The target is a GNAT-family acetyltransferase from Oryzihumus leptocrescens. Its binding site takes in an exposed strand, a neighbouring helix and the charged loop leading into that helix.

Target sequence: MYRNELSREPHADRVAAQLATFPSAVAEDGGSLVGFCYTVNFAPDVLELANIVVAENRRNEGLGGILLQHVESQAAQTFAGIILVNSDLYPQGKTVKRPATDFYHKHGYRILTATAGTRIFFKDLK

Starting nanobody: QVKLQESGGGLVQPGGSLRLSCASSVPFSKYYYNGWYRQAPGKQRELVAGIYSDGKTMYADSVKGRFTISRDDAKNTVFLQMNSLTTEDTAVYYCNAADDRTKTIRLYWGQGTQVTVSS

Co-folded model of the target and the binder:
Amino acid sequence: MYRNELSREPHADRVAAQLATFPSAVAEDGGSLVGFCYTVNFAPDVLELANIVVAENRRNEGLGGILLQHVESQAAQTFAGIILVNSDLYPQGKTVKRPATDFYHKHGYRILTATAGTRIFFKDLK
Amino acid sequence: QVKLQESGGGLVQPGGSLRLSCASSVPFSKYYYNGWYRQAPGKQRELVAGIYSDGKTMYADSVKGRFTISRDDAKNTVFLQMNSLTTEDTAVYYCNAADDRTKTIRLYWGQGTQVTVSS
Repeated sequence: MYRNELSREPHADRVAAQLATFPSAVAEDGGSLVGFCYTVNFAPDVLELANIVVAENRRNEGLGGILLQHVESQAAQTFAGIILVNSDLYPQGKTVKRPATDFYHKHGYRILTATAGTRIFFKDLK
Repeated sequence: QVKLQESGGGLVQPGGSLRLSCASSVPFSKYYYNGWYRQAPGKQRELVAGIYSDGKTMYADSVKGRFTISRDDAKNTVFLQMNSLTTEDTAVYYCNAADDRTKTIRLYWGQGTQVTVSS
């Protein structure tokens, strides 16, 4: 009874409930979790985009953008902005392709400051 | 059960135009995102164009200025107008929709329609 449910799909609704404290989204395709995006509080009116994760075999399908837009729509109701840190220097940054700077630019984020290996972005929601 | 059905594919010469349509078994007001994707033989499926329920659109760089996505909620249909076609546009084109249920985004896919650009 419960074995088929556990073996076929991570329950997207359960993951979403675990991330419910701040704006977040999960994406489900055919009952399988294919990605998620969540935020944490950075300041009373500013969220930090903590992560966007898309299944490896589903990258380049625009799922990151779908997740981000959903989170931004939620955030815009009560928050003024979103900050994020994109760094090649995280332990896995050199071996894993991260969303490029132009991904965040295409979604309306601008660079506040940068080093050689790290970019800090911000988007105004109001 | 959500069903998406593409139509409008076919054979066209380079420089020609096609208009793809995607009909839905549920009202399009239930979707916050609709997209067109394509997959050529031996390649990964890629985003061609997307449209959000607030009207914001996004396009792959390779189709920008040639393709236009639009959504007509009264006709319960999303369209892809494809102009100035080249052989690199040959692919199966898939309609996609995303609904949301609180924070869970569910993706739905059509069966695909073949577009072939050949002289």

Numbering is sequential along each chain, with no antibody scheme applied. Every structure and binding outcome here is computed rather than measured.

At the start, the binder's CDR3 pairs backbone to backbone with the target's strand at V26 and E28. Binder Y32, Y33, Y52 and I105 meet the target's helix around I66, Q69 and H70, while the framework reaches target E61 in the loop.

The first variant combines Y32L, Y33M, D100N and T102N, and the predicted change is neutral. The binder's L32 and M33 still cover target I66, although positions 32 and 100 give up hydrogen bonds to the helix. Those bonds seem dispensable here. The starting design remains the running best.

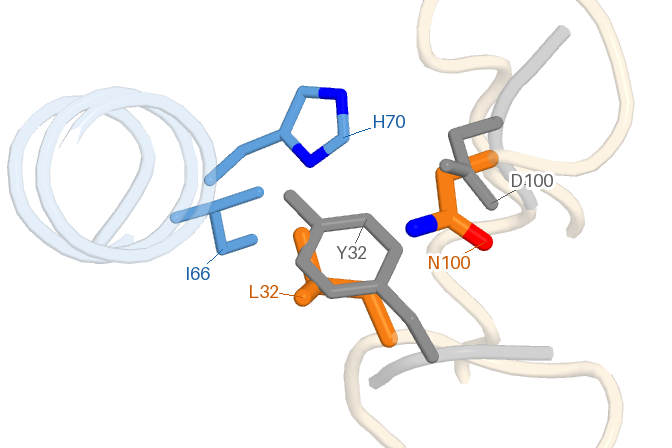
Y32L and D100N beside target I66 and H70, with old side chains gray, new ones orange and target residues blue. These views use one predicted model apiece and draw its polar contacts as dashes; the description keeps to bonds found in a majority of the models.

With T104R and I105M in CDR3, the binder is predicted to match the running best. R104 trades a hydrogen bond to target D13 for a salt bridge to E28. M105 keeps the strand pairing and rests against target I66, L67 and H70, plausibly filling isoleucine's greasy role. Neither swap is kept.

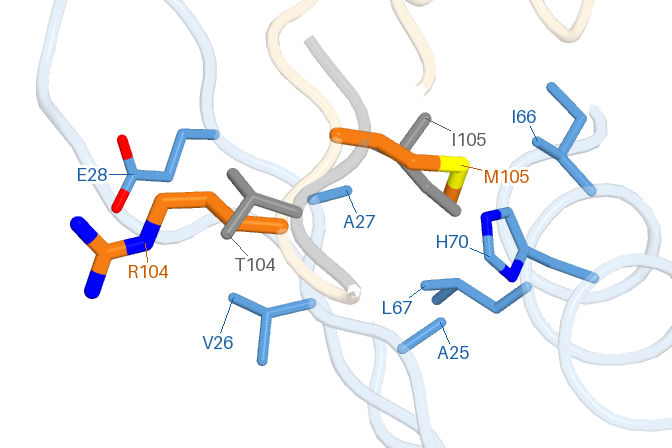
I105M and T104R near target V26, E28, I66 and H70.

For Y32H, Y33L, R101K and R106L, the computed binding is much weaker. The binder's H32 lets go of target I66 and H70, and L106 cannot form arginine's salt bridges to target D13 and E28. Either loss could matter. L33 still touches target I66, and position 101 has no stable contact before or after.

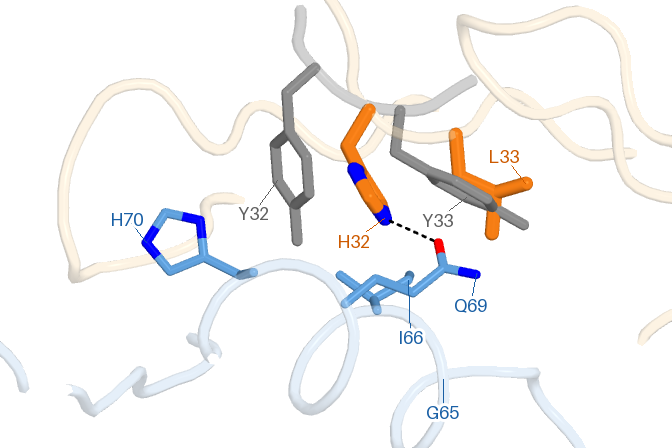
Y32H and Y33L beside target I66, Q69 and H70.

The expected consequence of Y52E and I105E is greatly weakened binding. The variant has no reliable placement, so its contacts are unknown. Binder I105 had nestled against target A27, I66, L67 and H70, a largely nonpolar patch where a carboxylate is probably costly, but the swap at 52 may share the blame.

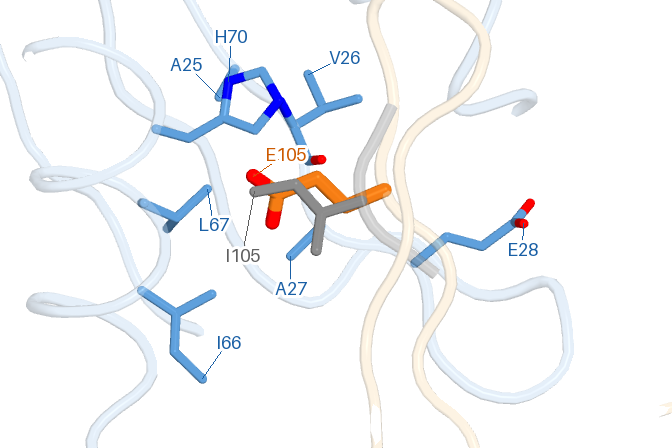
I105E laid onto the earlier design's pose, near target A27, I66, L67 and H70.

Y52M, K103R, T104I and L107N give a far worse predicted binder, again without a trustworthy pose. The swaps remove the binder's ring beside target Q69, its hydroxyl bonded to D13 and its leucine against L63, and they alter the lysine reaching the backbone of A20 and F22. No single cause can be picked out.

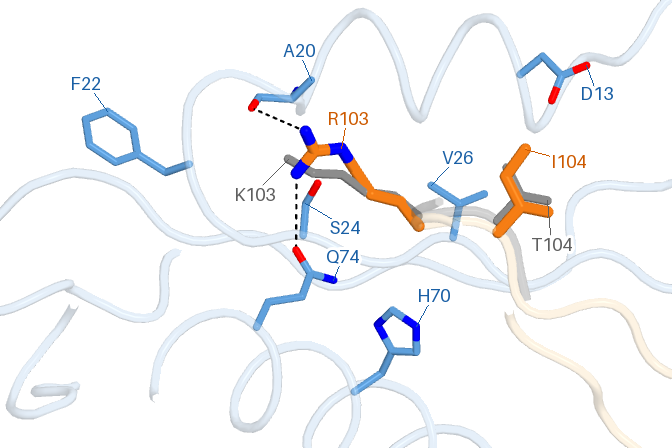
K103R and T104I near target D13, A20, F22 and V26.

M58S with L107K is predicted to be a large setback. In CDR2, serine loses methionine's contact with target H107. The binder's K107 keeps its strand pairing and the same neighbours, so the contacts explain little, though a charge may sit poorly beside target L63.

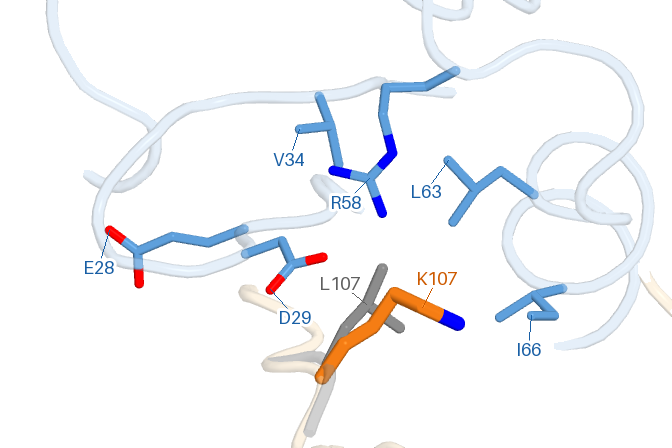
L107K near target E28, D29 and L63.

The binder with Y33W and K103P is a stronger predicted hit than the running best. W33 offers target I66 a broader ring. P103 gives up lysine's hydrogen bonds to target A20 and F22, but leans on A16 and still pairs with V26. Proline may stiffen CDR3 in a useful shape, though the credit cannot be divided. Both swaps carry forward.

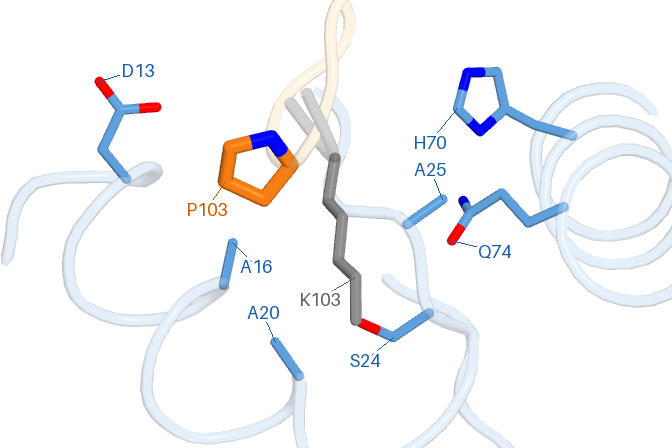
K103P near target A16, A20 and S24.

Y32F, Y52F, A98Q and I105L together yield tighter computed binding. The binder's phenylalanines lose their tyrosine hydrogen bonds to the helix backbone but stay against the helix, with F32 now spanning target I66, Q69 and H70. Q98 also reaches target I66, while L105 preserves the strand pairing. Covering the helix seems to matter more than bonding to it. All four join the running best.

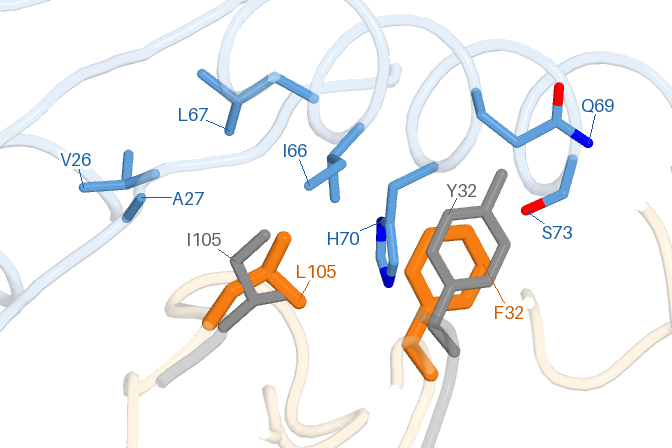
I105L and Y32F near target V26, I66, Q69 and H70.

The modelled consequence of F32L and M58V is sharply weakened binding. Binder L32 retains target H70 but loses I66 and Q69, and V58 has no lasting contact where methionine only grazed target G62. Lost helix coverage is a plausible cause. However, leucine at 32 was tolerated in the first variant, so the surroundings or the swap at 58 may matter too.

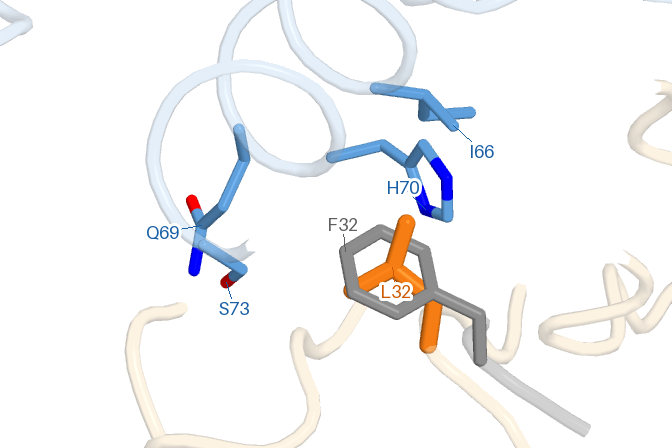
F32L beside target I66, Q69 and H70.

T57L and T102G bring essentially no change in predicted binding. Binder position 57 stays clear of the target, while G102 gains a backbone hydrogen bond to target H70. That bond brings no evident benefit in this pairing, and neither swap is kept.

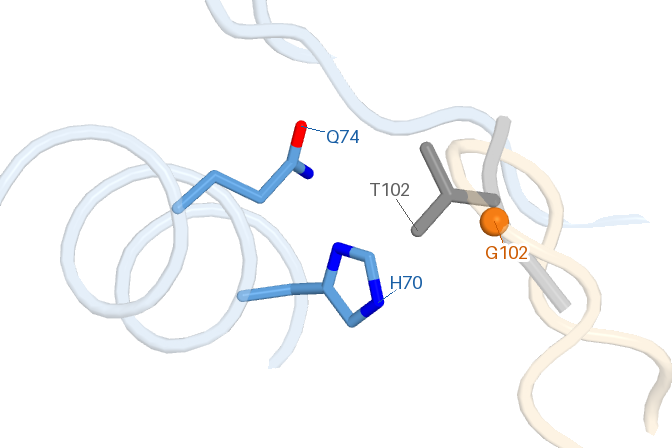
T102G beside target H70 and Q74.

F32L, F52N, T102S and T104V add up to a large predicted setback. Binder L32 only brushes target H70, and N52 leaves I66 and Q69 altogether. S102 remains peripheral, and V104 touches target A12. Stripping two aromatic rings from the helix is the likeliest explanation.

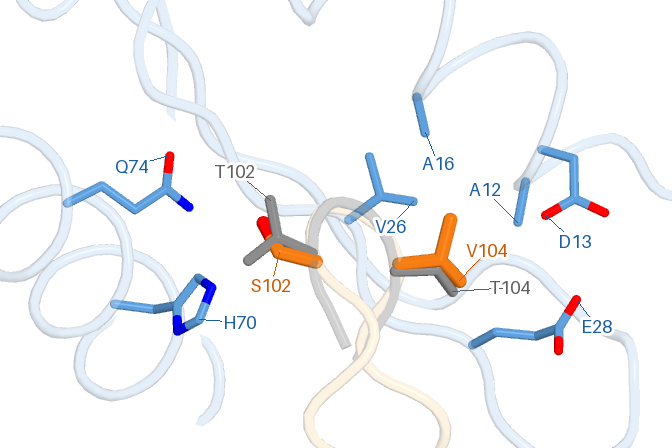
T104V and T102S near target A12, D13, H70 and Q74.

With L105Y and L107K, the binder is expected to be far weaker than the running best, and no dependable pose emerges. Both leucines belonged to the CDR3 stretch that pairs with the target's strand. Tyrosine may be too bulky between strand and helix, but L107K has already appeared in one large loss.

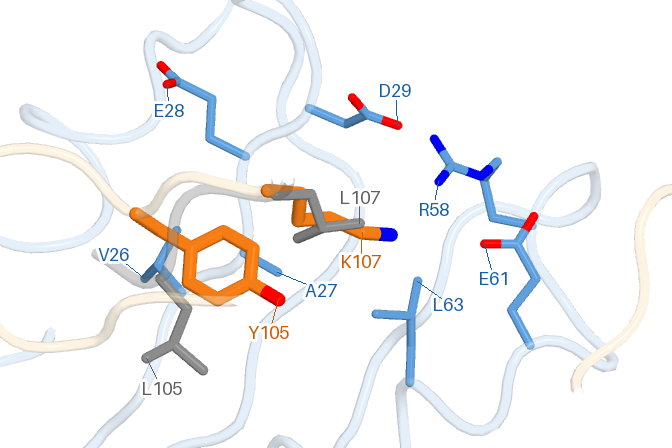
L105Y and L107K laid onto the earlier design's pose, near target V26, E28, D29 and L63.

For F32Y, T102S, P103G and L105F, computed binding is weaker. The binder's G103 and F105 keep the strand pairing, and F105 adds contact with target A27 and I66. Yet G103 loses target A16, Q98 slips off I66, and Y32 exchanges contact with Q69 for a hydrogen bond to H70's backbone. Glycine's flexibility or crowding by the new ring could be responsible.

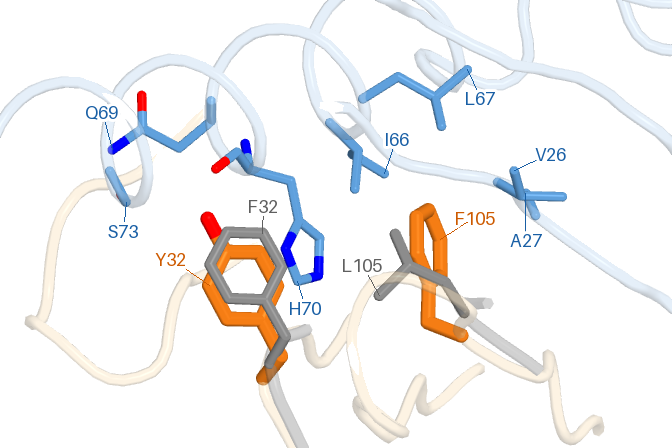
L105F and F32Y near target A27, I66, Q69 and H70.

The predicted consequence of W33M and F52W is much weakened binding. Binder M33 still touches target I66, and W52 gains a hydrogen bond to Q69. But both W52 and F32 lose I66, and framework L47 releases target N60 and E61. The larger ring at 52 may shift the whole binder, although the swap at 33 could contribute.

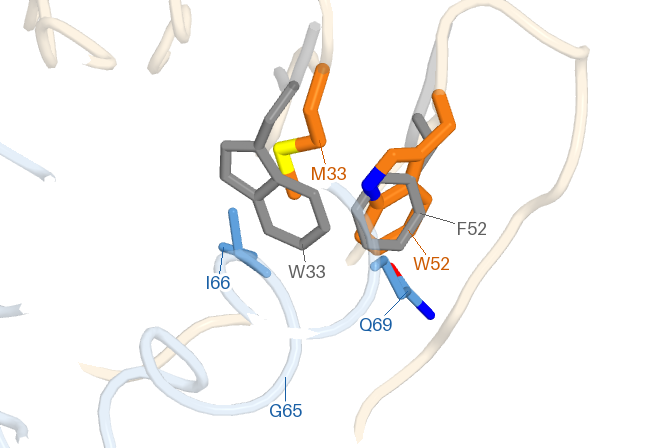
F52W and W33M beside target G65, I66 and Q69.

D100A with T102G makes a better predicted binder. A100 drops aspartate's hydrogen bond to target H70, G102 supplies one from its backbone, and framework Q44 gains one to target R59. Since T102G was neutral alongside T57L, the gain probably depends on D100A, alone or with the glycine. Shedding a charge that is costly to bury may help. Both swaps carry forward.

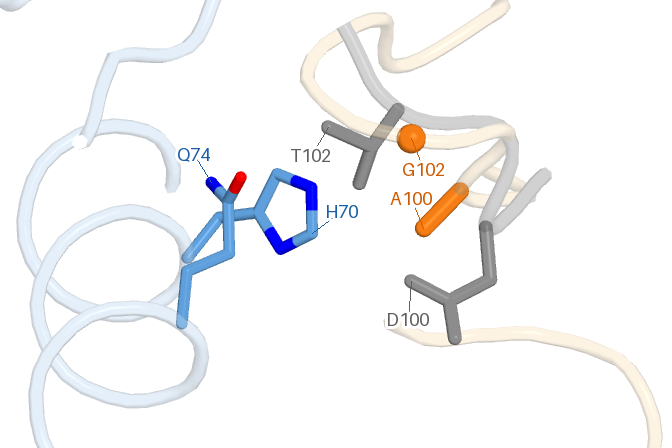
T102G and D100A beside target H70 and Q74.

F52H and L105T are a large predicted setback. Binder H52 loses target I66 and only skims Q69. T105 keeps the strand pairing and hydrogen bonds to target H70, but no longer reaches I66 or L67. Polar groups appear to be poor substitutes for nonpolar cover here.

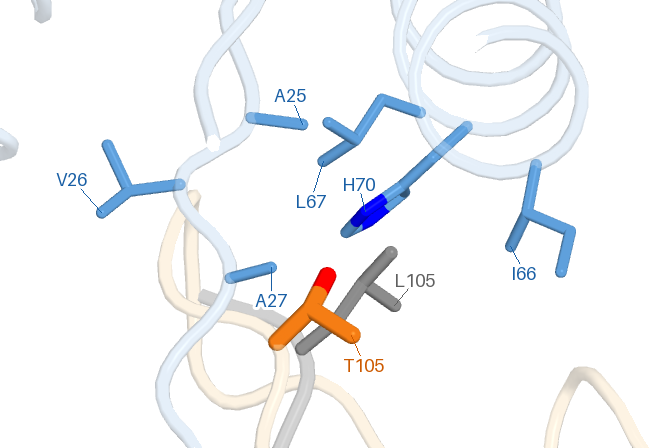
L105T near target A27, I66, L67 and H70.

The overall best design carries Y32F, Y33W, Y52F, A98Q, D100A, T102G, K103P and I105L. It is predicted to bind far better than the start, with a confidently modelled interface.

Final sequence: QVKLQESGGGLVQPGGSLRLSCASSVPFSKYFWNGWYRQAPGKQRELVAGIFSDGKTMYADSVKGRFTISRDDAKNTVFLQMNSLTTEDTAVYYCNAQDARGPTLRLYWGQGTQVTVSS

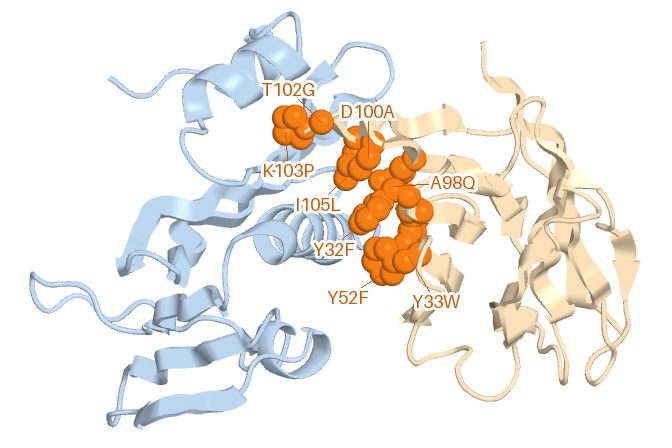
The final complex, with the target pale blue, the binder pale orange and side chains that differ from the start as orange spheres.

Against this target, the predictions favor largely nonpolar cover over the helix at I66, L67, Q69 and H70. The binder supplies it with phenylalanines at 32 and 52, tryptophan at 33 and a medium-sized aliphatic side chain at 105, helped by Q98. They also favor a CDR3 whose backbone pairs with target V26 and E28 through P103, L105 and L107, preceded by small residues at 100 and 102. Charged partners suit the acidic edge, where binder R106 meets target E28 and framework R45 meets E61.

The swaps to avoid are charged, small polar or aromatic side chains at binder 105, polar ones at 107, and anything tried at 52 other than phenylalanine or tyrosine. Both variants that replace binder M58 also fare badly, despite its marginal final role in the contacts. Because swaps always came in groups, these are tendencies, but the predictions give little reason to trade nonpolar contact with the helix for an extra hydrogen bond.